# Designing a minibinder against ferredoxin

The target is ferredoxin from Eubacteriales.

Target sequence: MHYVPACVHPEEGQKAEEVFIWTGADYDPGADLLAVTGCIWACPYSTIVLDFSCPLQPQPPEHWLDLRHIVDPDNTRFDDIEFVRWRSDALLLRCCDTENGRWKEARVSLERLQSVMSRYQKE

Starting binder: LDPKFLPVIEELRKILGPDVKSIDDMEIQIFKQGENTYIVVAEYKNRRAVGIVKTEGDKATIIKQYLFLN

Structure prediction before any mutation:
Amino acid sequence: MHYVPACVHPEEGQKAEEVFIWTGADYDPGADLLAVTGCIWACPYSTIVLDFSCPLQPQPPEHWLDLRHIVDPDNTRFDDIEFVRWRSDALLLRCCDTENGRWKEARVSLERLQSVMSRYQKE
Amino acid sequence: LDPKFLPVIEELRKILGPDVKSIDDMEIQIFKQGENTYIVVAEYKNRRAVGIVKTEGDKATIIKQYLFLN
């Protein structure tokens, strides 16, 4: 079987596009942030950032910061977006160029991550 | 499953909720972050409990934990 429709998932009753499967995670204790790379079934890999400063309150998926919206807001440049590692001042990413399939390095500063995530705390 | 993580997995079971009766009902992922640091994930239905875990010898301790919905 080479293809499974996007609306079908291995677990019965779940929509494939609604389940984000984790393939890697890296925690930055200095910022209380967790980077998670993964994918929804049949979709390109992406990287999300989770805020661990409020660890005992459930966070719905719409409060997760999907870094695709930062590095490729028009969704025209990159297929896969994967974390590489935390640095003292940024998260390093590798992004697969849609046109030529080459991996490009990108970074998102901690300052920018914390600025975007502070808006979710005002909900 | 390395038995040093069993106490950590039990703590994550409690965080997931009272309807999770056994650690055998959960899906477990362990991501190694460093020599003595792990990220342990326990999933049940639409819930995912995540622990940041430090190890010293045969002992593993959750230093921070989080619950979120899929």

All structures and binding outcomes described here are computed, not measured.

## Trial 1: E43Q/Y66R/L69I

How does E43Q/Y66R/L69I, on binder strands 2 and 4, compare with the start?

It is expected to enhance affinity and becomes the reference, the design that subsequent substitutions build on. Arginine 66 gives up tyrosine's hydrogen bond to target Q59 but bonds to the backbone of target F52 and C54, a plausible source of the gain. I69 trades a backbone bond with target Q59 for packing against target P58. Position 43 makes no lasting contact.

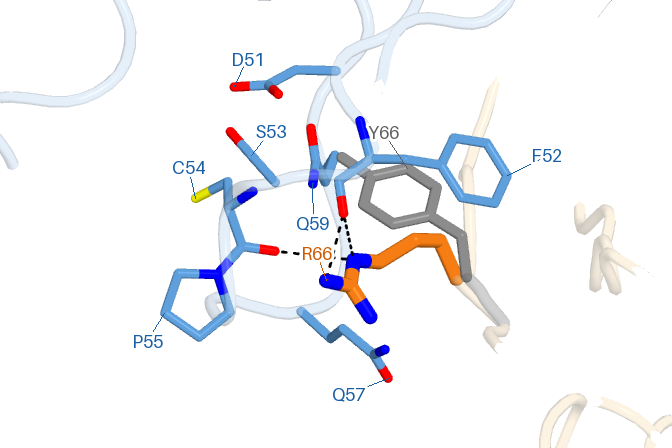
Y66R near target F52, C54 and Q59, with the old side chain gray, the new one orange and target residues blue. Each close-up shows one of several predicted models, with close polar atoms joined by dashes; some don't hold up in repeat predictions, and the text doesn't count them.

## Trial 2: V50F/L67T

What follows from V50F/L67T, on strands 3 and 4?

The pair is predicted to destabilize the complex. Phenylalanine 50 additionally reaches target L34 and L50, but the binder shifts, and T67 loses leucine's packing against target P58 and backbone bond with target Q59. Either change could be responsible.

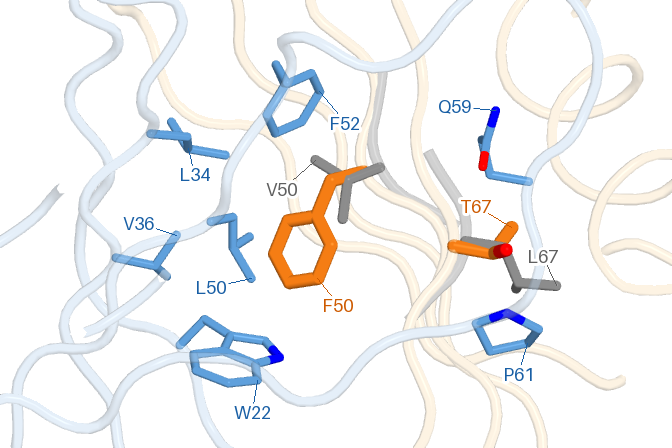
V50F/L67T near target W22, F52 and Q59, with the old binder overlaid on the new pose.

## Trial 3: Q33Y/K64F/R66Y/F68N

How does Q33Y/K64F/R66Y/F68N, redistributing aromatics on strands 1 and 4, fare?

A much weaker binder is expected, with no reliable placement. Possible causes include losing K64's salt bridge to target D32 and the F68 ring that lies against target L50, F52 and W64.

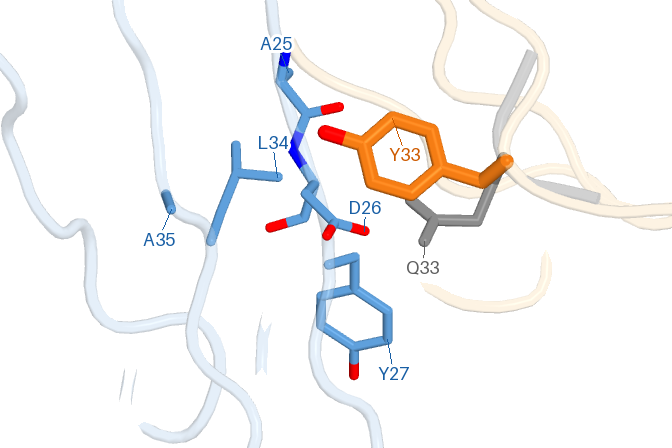
Q33Y overlaid on the earlier pose, near target D26 and Y27.

## Trial 4: I52R/Q65M/R66F

What does I52R/Q65M/R66F do on strands 3 and 4?

It is expected to reduce affinity sharply, leaving the pose uncertain. Arginine 52 brings charge where isoleucine meets target Y27 and F52, probably a poor match, and phenylalanine 66 lacks arginine's hydrogen-bonding side chain.

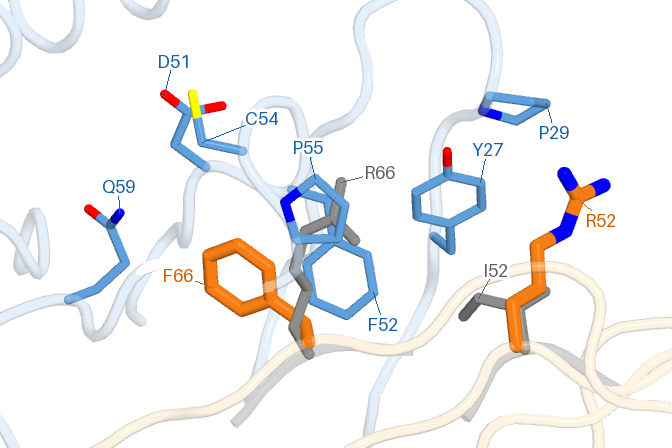
I52R/R66F near target Y27, F52 and C54.

## Trial 5: I39V/K45G/R48F/D58G

Does I39V/K45G/R48F/D58G, which includes two loop glycines, alter binding?

Predicted affinity is essentially unchanged. V39 exchanges target D26 for target L34, while F48 trades a hydrogen bond to the target F20 backbone for contact with target W64. These exchanges may balance out; neither loop position engages the target.

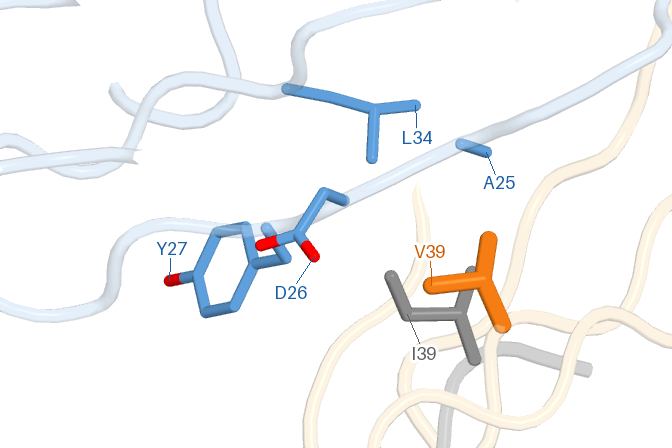
I39V near target A25, D26 and L34.

## Trial 6: I52M/K64A/I69Y

Where does I52M/K64A/I69Y, on strands 3 and 4, leave the design?

It is expected to be a weaker binder. M52 adds target L34 to its contacts, but alanine 64 cannot form the salt bridge to target D32. Y69 leaves target P58 and only grazes target P61 and W64.

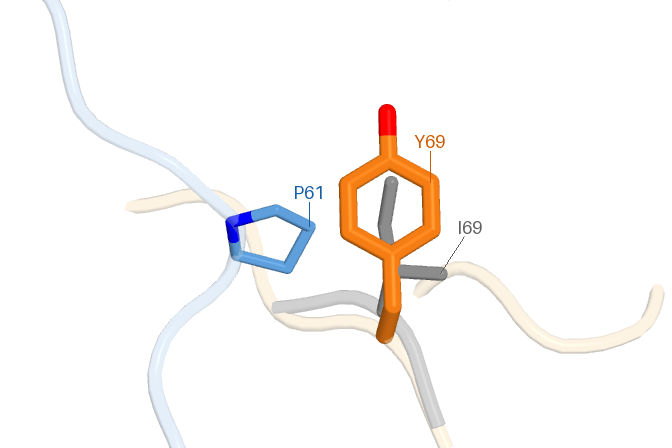
I69Y near target P61, with the old binder overlaid on the new pose.

## Trial 7: I39V/N70Q

What happens when I39V/N70Q shortens a strand 2 side chain and lengthens the terminal one?

The pair is predicted to stabilize the complex and joins the reference. Whereas asparagine 70 touches only target W64, glutamine also reaches target P10, V19 and F20. That reach may explain the gain, although V39, against target A25 and L34, could contribute.

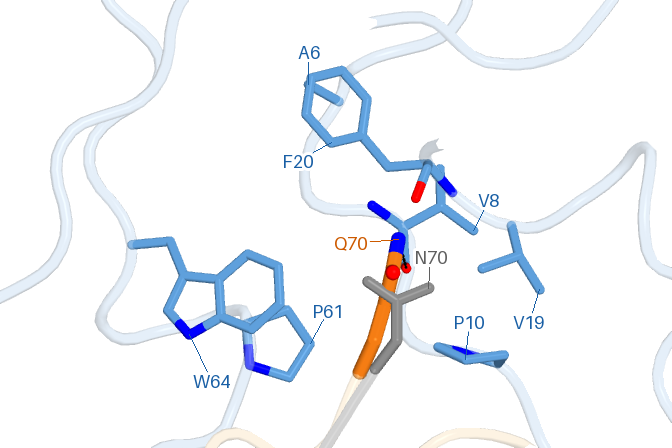
N70Q near target P10, V19, F20 and W64.

## Trial 8: F31L/R66S/L67D/I69R

How does binding respond to F31L/R66S/L67D/I69R, on strands 1 and 4?

The set is expected to reduce affinity greatly. The smaller L31 loses target T23, and S66 lacks arginine's bonds to the target backbone. R69 abandons target P58 and the backbone bond that I69 now makes with target Q59. D67 retains leucine's contacts.

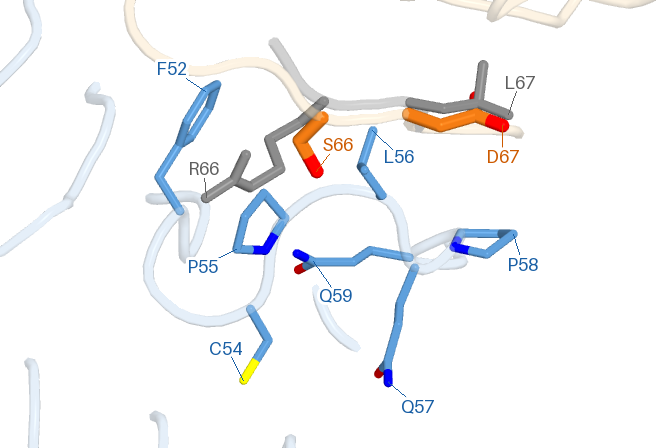
R66S/L67D near target F52, C54, P58 and Q59.

## Trial 9: Q33R/I52R

What do the two arginines of Q33R/I52R bring?

They are predicted to destabilize the complex severely, and no dependable pose emerges. Charge again replaces hydrophobic I52, while Q33's hydrogen bonds to target D26 and the target Y27 backbone may be lost.

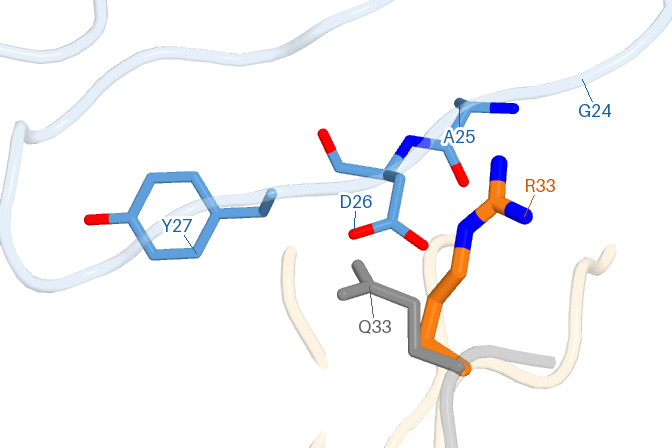
Q33R overlaid on the earlier pose, near target D26 and Y27.

## Trial 10: R48Y/R66N

What if R48Y/R66N removes two arginines instead?

Affinity is expected to hold about steady. Y48 loses the bond to the target F20 backbone but adds target W64. N66 still bonds to the target F52 backbone and touches target P55, suggesting that charge is dispensable here.

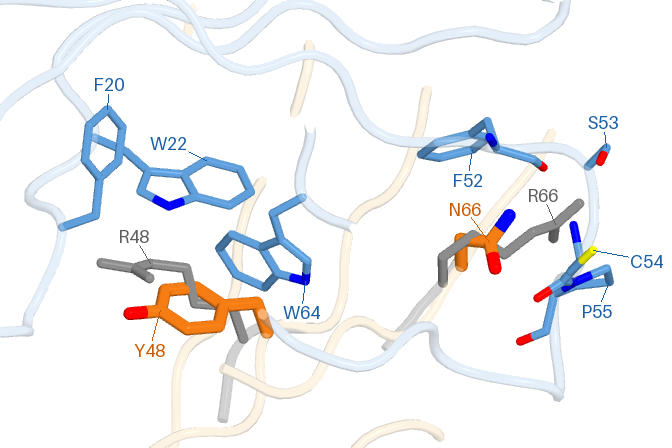
R48Y/R66N near target W22, F52, P55 and W64.

## Trial 11: E27V/R48F/R66Y/Q70N

How does E27V/R48F/R66Y/Q70N, which restores two starting residues, compare?

This is expected to be a far weaker binder. The shorter N70 loses target P10, V19 and F20. Y66 packs broadly but drops the bond to the target F52 backbone, F48 touches only target W22, and V27 makes no stable contact. The reversions are plausible causes, though neither is isolated.

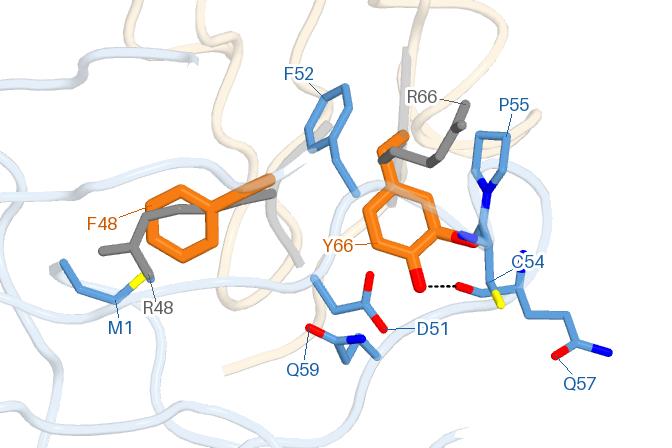
R48F/R66Y shown with target F52, C54, P55 and Q59.

## Trial 12: Q33I/N46F/R48E/K64M

What comes of the largely hydrophobic set Q33I/N46F/R48E/K64M?

It is expected to reduce affinity. The binder shifts, and loop residue F46 gains target Q14, E18 and V19. That apparently cannot offset the hydrogen bonds lost at binder positions 29, 33 and 48, plus the missing salt bridge to target D32.

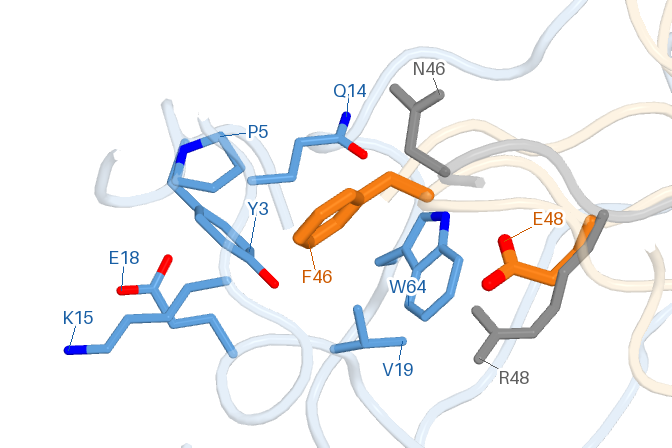
N46F/R48E near target Q14, E18 and V19.

## Trial 13: Q29V/Q33S/R48K/L67V

Do the smaller side chains of Q29V/Q33S/R48K/L67V matter?

The complex is predicted to be about equally stable. S33 preserves hydrogen bonds to target D26 and Y27, and V67 adds a backbone bond to target Q57. This may compensate for V29 and K48 losing bonds to the backbone of target W22 and F20, respectively.

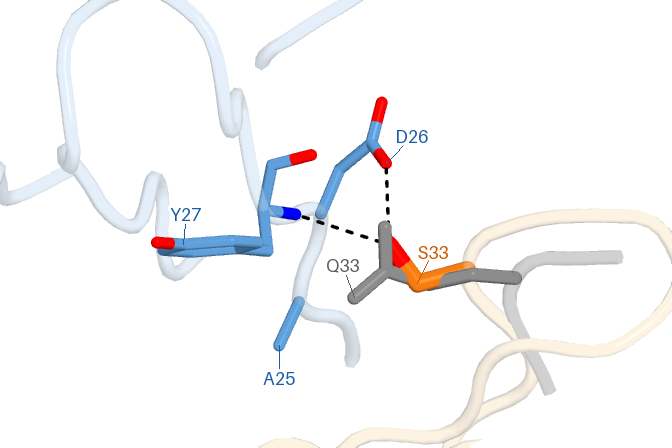
Q33S near target A25, D26 and Y27.

## Trial 14: K45G/R48Y

What is the effect of K45G/R48Y, in a loop and adjoining strand 3?

A stronger binder is expected, and it becomes the reference. Tyrosine 48 gives up the bond to target F20 but lies against both target W22 and W64, while I69 gains target P61 and a backbone bond to target W64. G45 makes no steady contact, but might help the loop adjust.

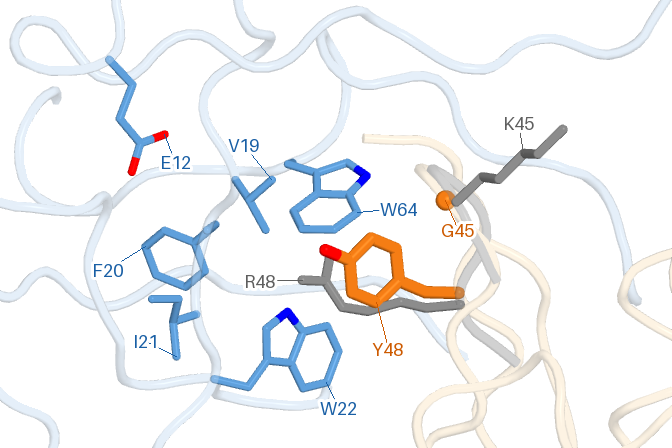
K45G/R48Y near target F20, W22 and W64.

## Trial 15: V39K/R66H/L67I/F68Y

How does V39K/R66H/L67I/F68Y, on strands 2 and 4, perform?

It is predicted to destabilize the complex greatly, with no trustworthy pose. Lysine 39 may suit target A25 and L34 poorly, and tyrosine 68 adds a hydroxyl at a largely hydrophobic site.

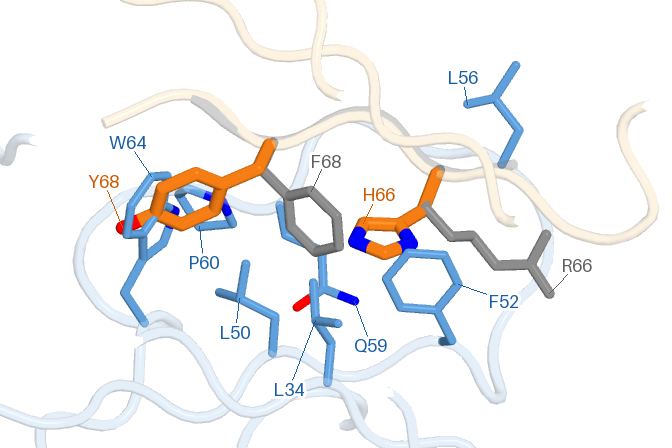
R66H/F68Y overlaid on the earlier pose, near target L50, F52 and W64.

## Trial 16: V39F/Y44T/Q70S

What does resizing strand 2 and terminal side chains with V39F/Y44T/Q70S do?

It is expected to reduce affinity substantially. The binder shifts and F31 leaves target G24 and A25, perhaps displaced by bulky F39. Serine 70 loses the bonds glutamine now makes to the backbone of target E18 and F20. Position 44 remains unengaged.

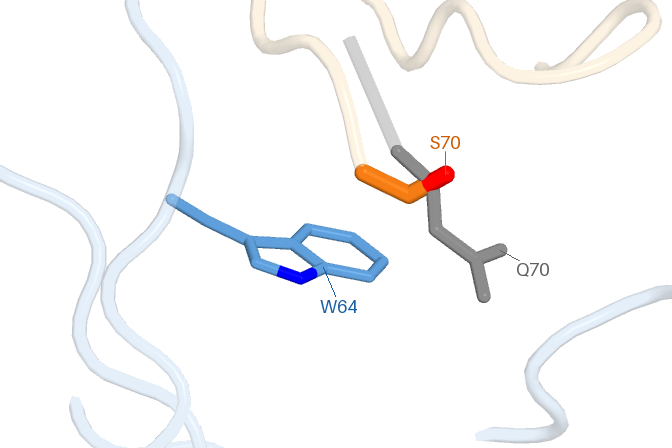
Q70S near target W64, with the old binder overlaid on the new pose.

## Trial 17: Y48R/V50I/R66G/I69Q

Which way does Y48R/V50I/R66G/I69Q, on strands 3 and 4, move binding?

The variant is expected to be a much weaker binder. R48 and Q69 both lose target W64, and glycine 66 has no side chain to bond with the target backbone. I50's added contact with target L34 seems insufficient compensation.

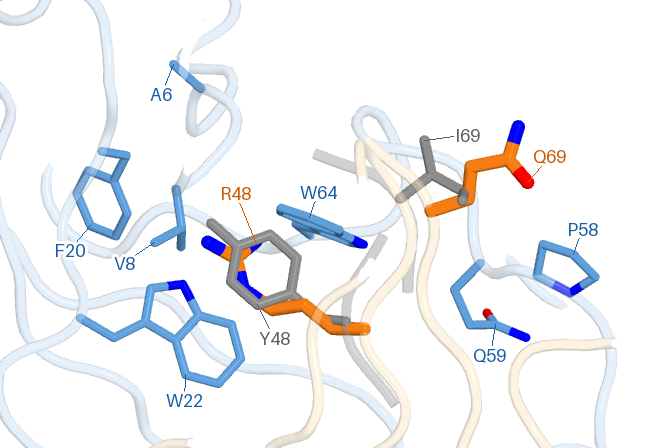
Y48R/I69Q near target W22, P58 and W64.

## Trial 18: E27V/Y44E/Y48F/I63L

What results from E27V/Y44E/Y48F/I63L, one substitution per strand?

The set is expected to enhance affinity and enters the reference. V27 gains a hydrophobic contact with target V8, and F48 retains target W22 and W64. However, E44 approaches the like-charged target E11 and L63 has no lasting contact, so the contacts explain the gain only partly.

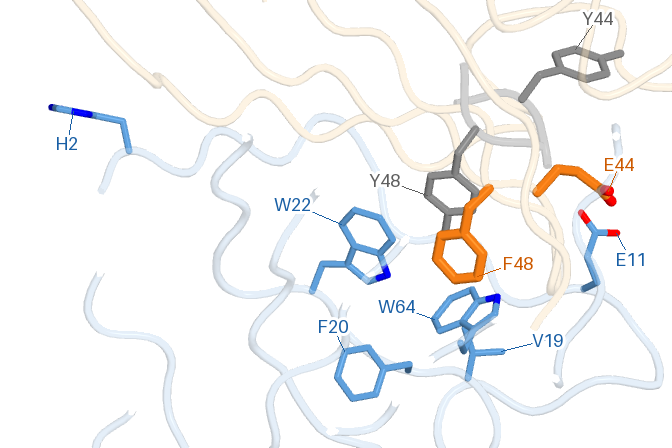
Y44E/Y48F near target E11, W22 and W64.

## Trial 19: N46D/L67H/F68Y/Q70K

How does N46D/L67H/F68Y/Q70K, mostly near the binder's C-terminus, fare?

It is predicted to destabilize the complex markedly. H67 and I69 lose their backbone bonds with target Q59. Y68 bonds to the target D51 backbone but leaves target F52, Q59 and W64, while K70 keeps only target W64. D46 has no steady partner.

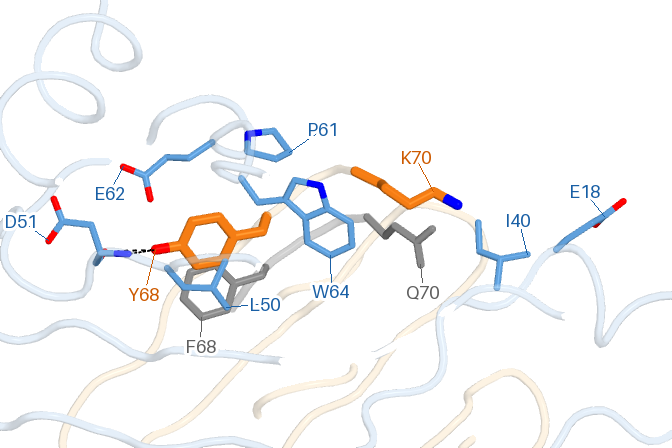
F68Y/Q70K near target L50, D51 and W64.

## The final design and what the target wants

The best design comes from trial 18 and is expected to be a far stronger binder than the start. It carries E27V/I39V/E43Q/Y44E/K45G/R48F/I63L/Y66R/L69I/N70Q.

Final sequence: LDPKFLPVIEELRKILGPDVKSIDDMVIQIFKQGENTYVVVAQEGNRFAVGIVKTEGDKATILKQRLFIQ

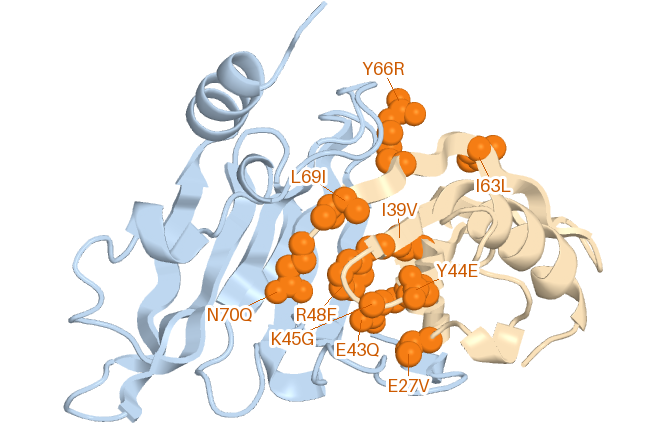
The final complex, with the target pale blue, the binder pale orange and side chains that differ from the start as orange spheres.

Because substitutions always come in groups, individual preferences are inferred. The predictions favor a hydrophobic binder face: F31 against target W22 through A25, a compact aliphatic residue at 39, V41 and V50 against target W22, and I52 against target Y27 and F52. They also favor an aromatic at 48 spanning target W22 and W64, and phenylalanine at 68 against target L50, F52 and W64.

Around that face, they favor glutamine or serine at 33 for hydrogen bonding, lysine at 64 opposite target D32, and arginine or asparagine at 66 to bond with the target backbone. Aliphatic residues at 67 and 69 accompany backbone pairing with target Q59, and glutamine at 70 reaches target E18 through F20.

Designs fare worse in the predictions when they include charge at 39 or 52, phenylalanine at 39 or 50, a more polar residue at 68 or a shorter one at 70, or when they give up the K64 salt bridge.